The target is a response regulatory domain-containing protein from Hyphomicrobiales.

Target sequence: MESVTILLAEDETLLLLDFEDALKEAGFMVLAVTSGKKAVEHLKAAESSIAGIVTDIRFAESPSGWDVTRIAREIDPEMPVVYISGDSAPDWASQGVPKSIMIEKPFVMSQMIVAISQLLNDRRAGAAALE

Starting binder sequence: NSKDTKEDKEERKELKKRIKRVMKVFYEEVKKHKGKYSKEDIKIVEELASAALDAVDNGESPDTVRKAKRILLQKVMEVVKKN

Predicted starting complex, target first:
Amino acid sequence: MESVTILLAEDETLLLLDFEDALKEAGFMVLAVTSGKKAVEHLKAAESSIAGIVTDIRFAESPSGWDVTRIAREIDPEMPVVYISGDSAPDWASQGVPKSIMIEKPFVMSQMIVAISQLLNDRRAGAAALE
Amino acid sequence: NSKDTKEDKEERKELKKRIKRVMKVFYEEVKKHKGKYSKEDIKIVEELASAALDAVDNGESPDTVRKAKRILLQKVMEVVKKN
């Protein structure tokens, strides 16, 4: 597995640390942020090399996880996106970006790892088919 | 003893930073909500942190340090949730 960078956005700091540990143990590089605003700042950075996003949906202030991923898809239309949600599953059909995955809390950490890995693999397979 | 690799030393150094970050977050939480947390719970968290840092300082395997850090983080999350 290539070492790629995942943007991780979660406003509960202890959960952020727990998710970050799991992603790093799976071999990912992680840019961990506690707000949608910081997530967007990383996405818009000129040197951004973010390969995928794992984000909570609700943050104390705008932008929400919905907004973060829409901005990400304006920059990279095929950006892999995984949402982690405590209570926003009903809104996913209308507000989630296409071909994203939603995981509801509570979840086992392997679900998050499998979800983001699957989307990264699907993107690589699609890219290889076009070459 | 002679099997301590460069990769293991670097991983223990990174794990030490993570352990310290967990404790920084914990102490900030305790300070923000004075009186919410018992002295007993704080002492247990501090003992787990000390054990994890000792594992680093004693050159224990990265697997051992990772397990100690996970136990610490889980206890911090438990203590914070129950209060």

All structures here are computed, and every statement about binding is a prediction drawn from them rather than a measurement.

## Trial 1: Positions 7 and 77

The binder's Glu7, in helix 1 with no steady target contact, goes to Lys. Met77, which rests against target Leu14 from helix 3, goes to Ile. Predicted binding is up on the starting design, and this variant becomes the incumbent, the best design so far.

Ile77 lies against target Asp18, and binder Gln74 gains a hydrogen bond to that aspartate. Lys7 makes no lasting contact, so the branched isoleucine is the likelier contributor, though it is not tested alone.

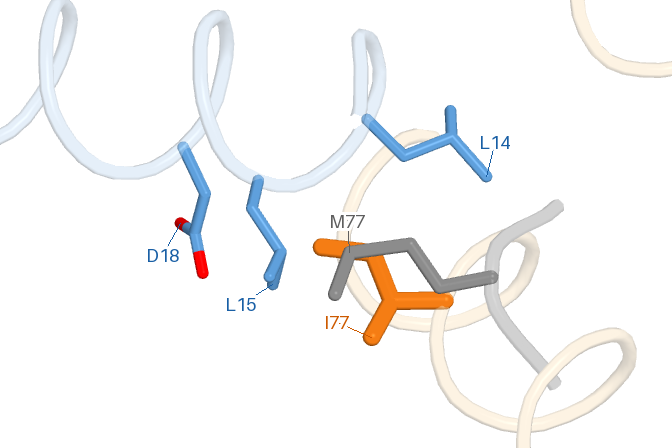
Met77 to Ile, with the old side chain gray, the new one orange, and target Leu14, Leu15 and Asp18 blue. Here and below, any dashes link polar atoms that lie close in one sampled model; some don't hold up in repeat predictions, and the text doesn't count them.

## Trial 2: Positions 68 and 74

In binder helix 3, Ala68 goes to Leu and Gln74 to Leu. Only Gln74 has a steady contact, its hydrogen bond to target Asp18. The modelled effect on target engagement is a large reduction from the incumbent.

No reliable complex emerges. Leucine cannot hydrogen-bond to a carboxylate, though added bulk at 68 may also matter.

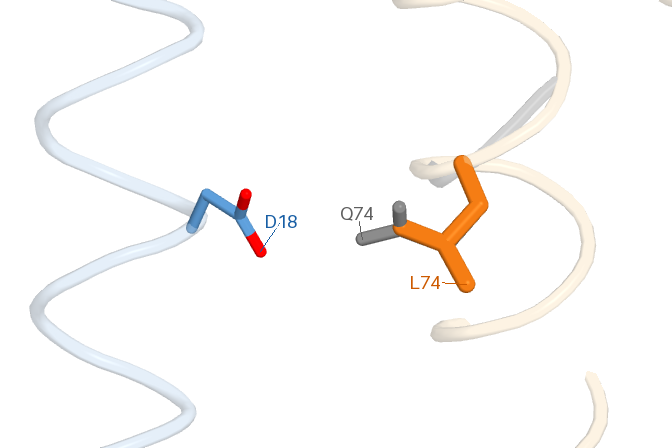
Gln74 to Leu, overlaid on the incumbent's pose, with target Asp18.

## Trial 3: Positions 69, 77 and 80

The binder's Lys69 goes to Met, Ile77 to Leu and Val80 to Leu. The lysine forms a salt bridge with target Asp21, while the other two touch target Asp18 and Leu14 respectively. With these substitutions, affinity is expected to fall sharply.

The binder's placement becomes uncertain. Losing a charge pair and reshaping the hydrophobic face are both plausible causes.

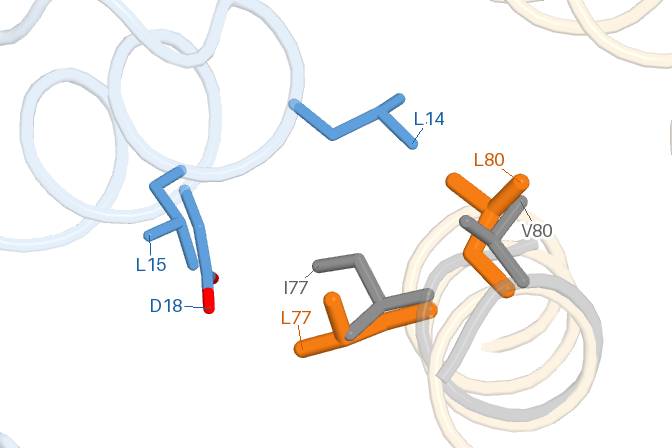
Ile77 to Leu and Val80 to Leu, overlaid on the incumbent's pose, with target Leu14, Leu15 and Asp18.

## Trial 4: Positions 18 and 70

The binder's Arg18 goes to Thr and Arg70 to Tyr. From helix 1, Arg18 hydrogen-bonds to the target's Leu17 backbone and pairs with its Glu20 and Asp21, near its like-charged Lys24. Arg70, in helix 3, has no steady partner in the incumbent. Predicted binding is far down.

No dependable pose is found. Threonine has neither arginine's reach nor its charge, making position 18 the stronger suspect.

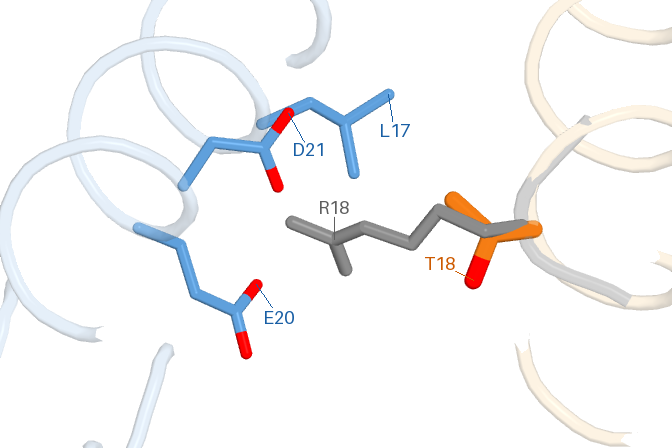
Arg18 to Thr, overlaid on the incumbent's pose, with target Leu17, Glu20 and Asp21.

## Trial 5: Positions 21 and 66

The binder's Arg21, lying against target Leu17 from helix 1, goes to Pro. Arg66, which grazes target Glu25 from helix 3, goes to Phe. Modelled engagement is reduced relative to the incumbent.

Pro21 only brushes Leu17, and Phe66 finds no partner. Binder Arg18 also loses its hold on target Leu17 and Glu20, perhaps because proline, lacking a backbone NH, distorts their shared helix.

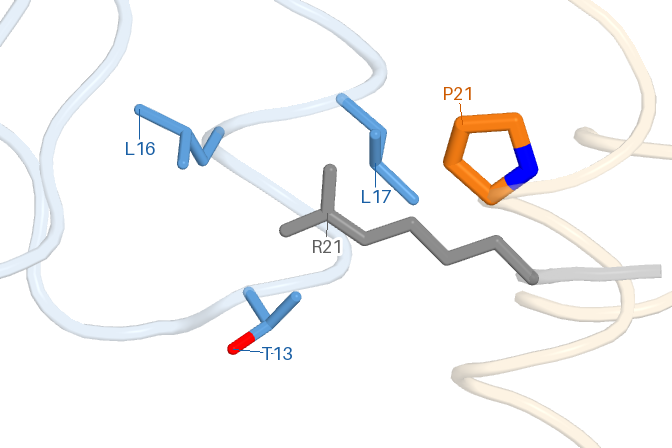
Arg21 to Pro, with target Thr13, Leu16 and Leu17.

## Trial 6: Positions 18 and 74

The binder's Arg18 goes to Gly and Gln74 to Leu. The former bonds to target Leu17, Glu20 and Asp21, the latter to target Asp18. Affinity is predicted to decrease.

Neither replacement keeps a steady contact. Removing polar partners from this acidic surface probably explains the decline.

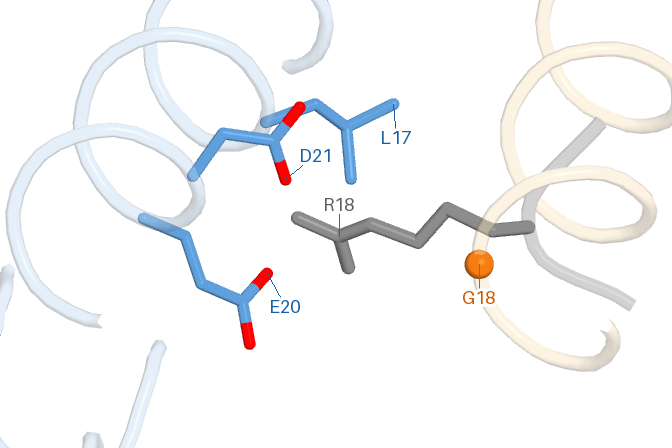
Arg18 to Gly, with target Leu17, Glu20 and Asp21.

## Trial 7: Positions 73 and 77

In binder helix 3, Leu73 goes to Arg and Ile77 to Phe. Both touch target Asp18, and Leu73 also meets target Leu17. Computed binding is far below the incumbent's.

The complex cannot be placed with confidence. Arginine might seem to suit an aspartate, but both replacements are larger and may crowd a close fit.

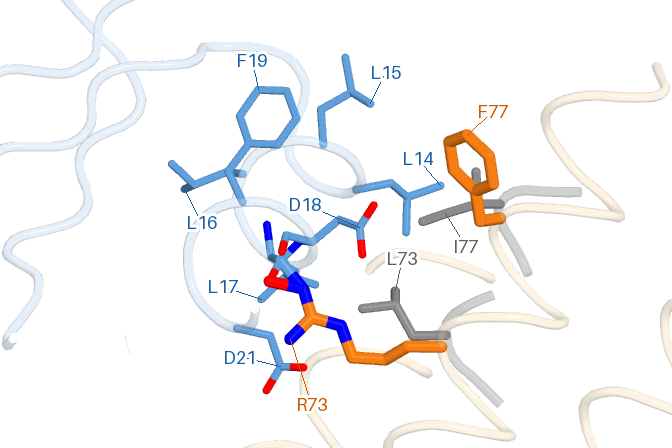
Leu73 to Arg and Ile77 to Phe, with target Leu14 through Phe19 and Asp21.

## Trial 8: Positions 21 and 73

The binder's Arg21 goes to Trp and Leu73 to Glu. Both rest on target Leu17, and Leu73 also on target Asp18. The modelled effect on engagement is a steep drop.

No convincing pose remains. Glutamate would face a like charge in Asp18, and tryptophan may be too broad for its site.

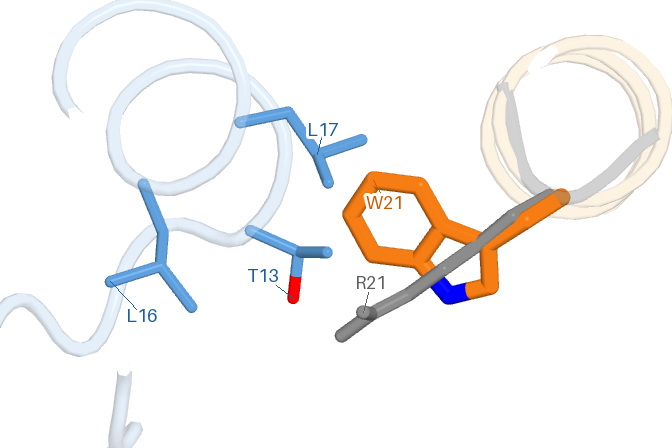
Arg21 to Trp, overlaid on the incumbent's pose, with target Thr13, Leu16 and Leu17.

## Trial 9: Positions 18 and 77

The binder's Arg18, partner to target Leu17, Glu20 and Asp21, goes to Trp. Ile77, against target Asp18, goes to Arg. Affinity is expected to decrease greatly.

The pose is unresolved. A positive charge at 77 apparently cannot replace the one lost at 18, and may itself fit poorly beside the target's leucines.

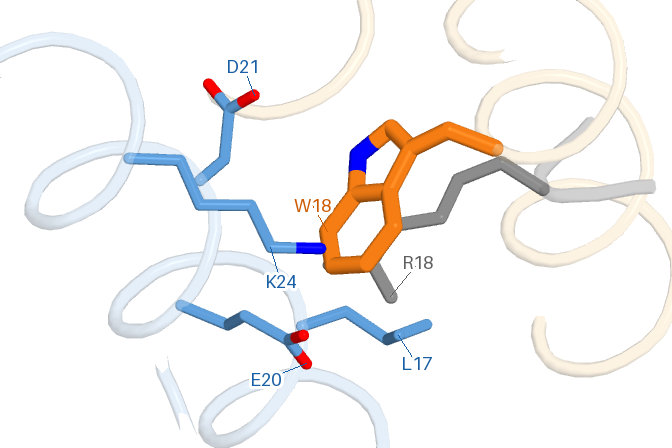
Arg18 to Trp, with target Leu17, Glu20, Asp21 and Lys24.

## Trial 10: Positions 66 and 69

The binder's Arg66, grazing target Glu25, goes to Thr. Lys69, salt-bridged to target Asp21, goes to His. Predicted binding is about level with the incumbent, which stays.

Thr66 has no steady contact, but His69 hydrogen-bonds to Asp21, and binder Glu14 gains a salt bridge to target Lys24. These new bonds may offset the losses.

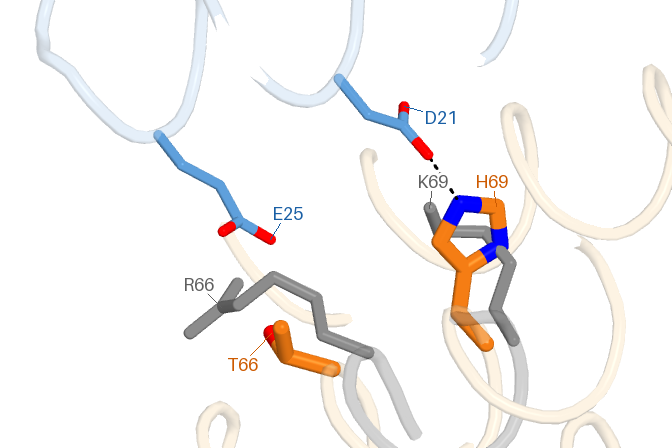
Lys69 to His and Arg66 to Thr, with target Asp21 and Glu25.

## Trial 11: Positions 21, 70 and 81

The binder's Arg21 goes to Lys, Arg70 to His and Lys81, late in helix 3, to Gln. Only Arg21 has a steady contact, with target Leu17. Modelled engagement is greatly improved, and this variant becomes the incumbent.

Lys21 still lies on Leu17, while His70 skims target Asp18 and Gln81 skims target Leu15. Binder Arg18 no longer presses against target Glu20 or sits near target Lys24. Reduced repulsion may help, but these small shifts do not explain so large a gain.

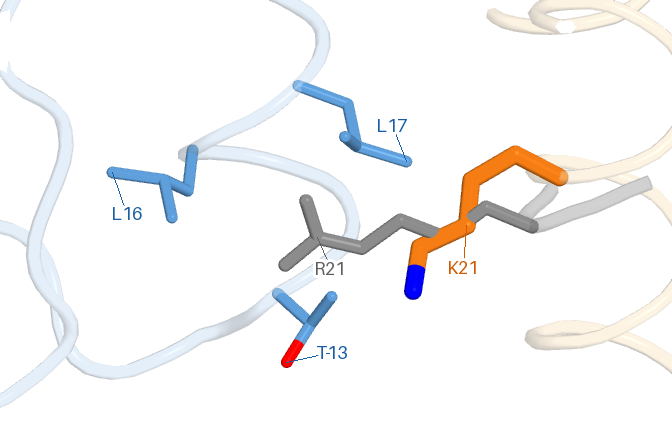
Arg21 to Lys, with target Thr13, Leu16 and Leu17.

## Trial 12: Positions 66, 69 and 73

The binder's Arg66 goes to Gln, Lys69 to Arg and Leu73 to Trp. In the incumbent, the first two form salt bridges with target Glu25 and Asp21 respectively, and Leu73 touches target Asp18. Affinity is predicted to drop steeply.

No trustworthy pose results. Positions 66 and 69 tolerate other changes in trial 10, so suspicion falls mainly on the bulky tryptophan.

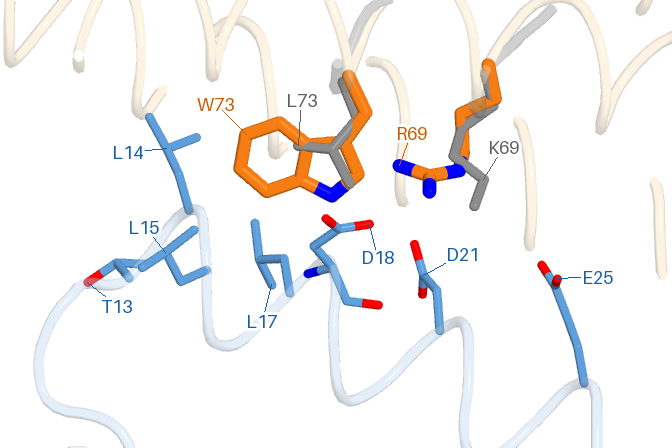
Leu73 to Trp and Lys69 to Arg, overlaid on the incumbent's pose, with target residues including Leu14, Leu17, Asp18 and Asp21.

## Trial 13: Positions 13 and 76

The binder's Lys13, in helix 1 with no steady contact, goes to Ala. Val76, against target Leu14 from helix 3, also goes to Ala. Computed binding is up, making this the new incumbent.

Ala13 has no partner, and Ala76 still meets Leu14. Binder Leu73 now reaches Leu14 too, and binder Val25 reaches target Leu17, although binder Arg66 eases off target Glu25. The smaller residue at 76 may let the helices settle closer.

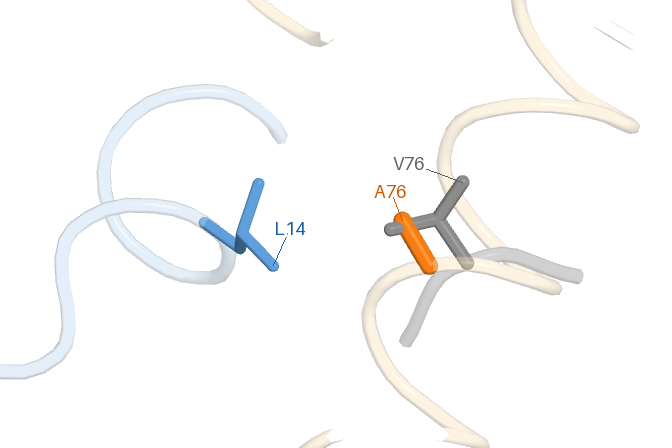
Val76 to Ala, with target Leu14.

## Trial 14: Positions 18 and 80

The binder's Arg18, bonded to target Leu17, Glu20 and Asp21, goes to Met. Val80, against target Leu14, goes to Ile. Modelled engagement is sharply reduced.

Met18 keeps nonpolar contact with Leu17 but makes none of arginine's polar bonds. Ile80 hardly reaches Leu14, and binder Leu73 and Ala76 lose it, suggesting that the extra bulk pushes helix 3 away.

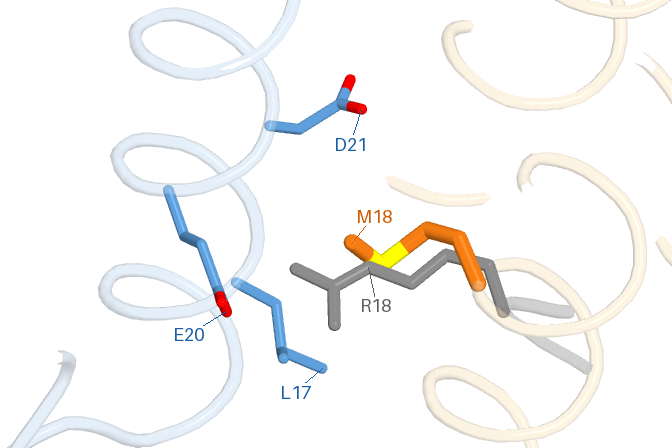
Arg18 to Met, with target Leu17, Glu20 and Asp21.

## Trial 15: Positions 73 and 77

The binder's Leu73 goes to Ala and Ile77 to Val. Both touch target Leu14 and Asp18, and Ile77 also target Leu15. Affinity is expected to decline greatly.

Ala73 loses Leu14 and Val77 loses Asp18. The hydrogen bonds from binder Arg18 and Gln74 disappear too. The smaller side chains probably underfill the interface, unsettling its polar contacts.

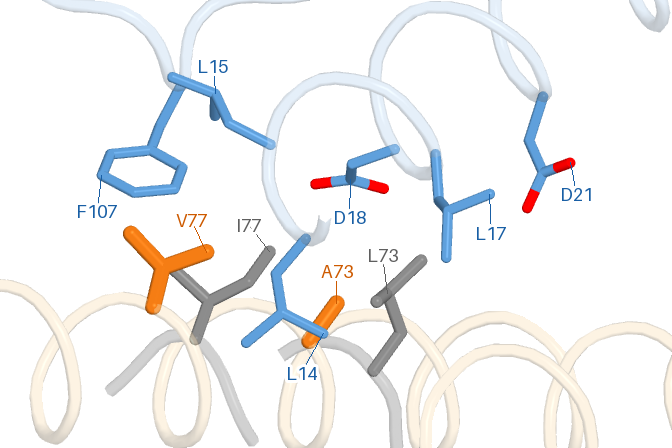
Ile77 to Val and Leu73 to Ala, with target Leu14, Leu15, Leu17, Asp18, Asp21 and Phe107.

## Trial 16: Positions 21, 25 and 76

The binder's Lys21 goes to Trp, Val25 to Thr and Ala76 to Met. Lys21 touches target Leu17, Ala76 touches target Leu14, and Val25, in helix 1, touches both along with target Thr13. Predicted binding is far down.

All these contacts persist, and binder Val22 also meets Leu17, so contacts alone do not explain the loss. Crowding, or threonine's hydroxyl among leucines, may be responsible.

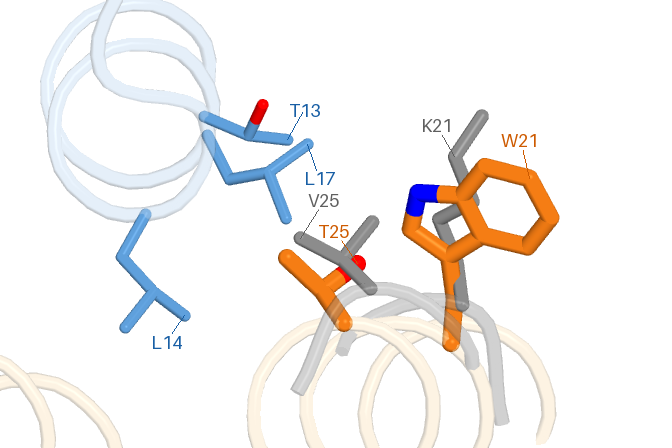
Val25 to Thr and Lys21 to Trp, with target Thr13, Leu14 and Leu17.

## Trial 17: Positions 73 and 74

The binder's Leu73, against target Leu14 and Asp18, goes to Phe. Gln74, hydrogen-bonded to that aspartate, goes to His. The modelled effect on engagement is a large reduction.

Phe73 spreads across target Leu17, Asp18 and Asp21 but leaves Leu14, and His74 has no steady partner. Binder Val25 loses Leu17 and Ala76 loses Leu14. A regained salt bridge from binder Arg66 to target Glu25 apparently cannot compensate.

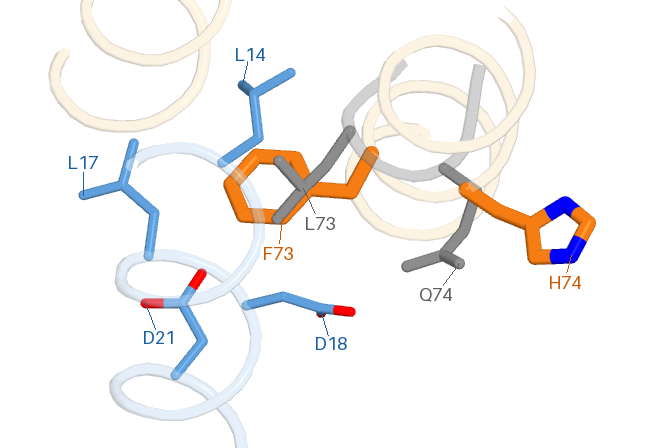
Leu73 to Phe and Gln74 to His, with target Leu14, Leu17, Asp18 and Asp21.

## Trial 18: Positions 18, 66 and 81

The binder's Arg18 goes to Thr, Arg66 to Ala and Gln81 to Asn. Arg18 bonds to target Leu17, Glu20 and Asp21, while the others graze target Glu25 and Leu15 respectively. Affinity is predicted to fall sharply.

None of the replacements holds a contact, and binder Val25 and Ala76 slip off target Leu17 and Leu14 respectively. Losing Arg18 is the likeliest cause.

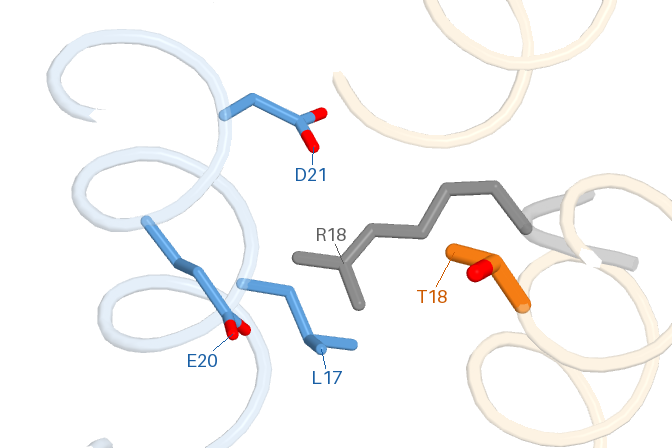
Arg18 to Thr, with target Leu17, Glu20 and Asp21.

## What the target wants

The best design comes from trial 13 and carries the substitutions of trials 1, 11 and 13. It has a confidently modelled interface and is predicted to bind far better than the starting design.

Final binder sequence: NSKDTKKDKEERAELKKRIKKVMKVFYEEVKKHKGKYSKEDIKIVEELASAALDAVDNGESPDTVRKAKHILLQKAIEVVQKN

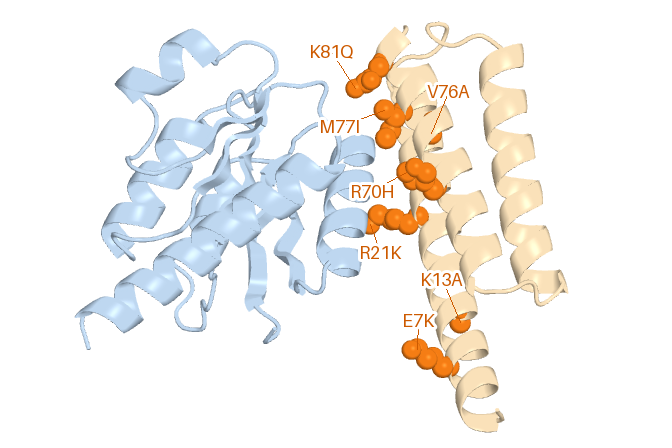
The final complex, with the target pale blue, the binder pale orange and side chains that differ from the start as orange spheres.

The predictions favor closely fitted aliphatic side chains over the target's Leu14, Leu15 and Leu17. The binder supplies Val25, Leu73, Ala76, Ile77 and Val80, with Lys21 lying along Leu17. Size appears to matter: variants that enlarge or shrink 73 or 77 from these residues all fare worse, while alanine appears to suit 76.

Beside that patch, the predictions favor positive charges and hydrogen-bond donors for the target's acids: binder Arg18 for Glu20 and Asp21, Gln74 for Asp18, and lysine or perhaps histidine at 69 for Asp21. Every variant lacking Arg18 or Gln74 falls behind.

They disfavor charged or aromatic residues at 73 and 77, proline or tryptophan at 21, and extra bulk at 76 or 80. Because every trial combines substitutions, each of these preferences remains an inference.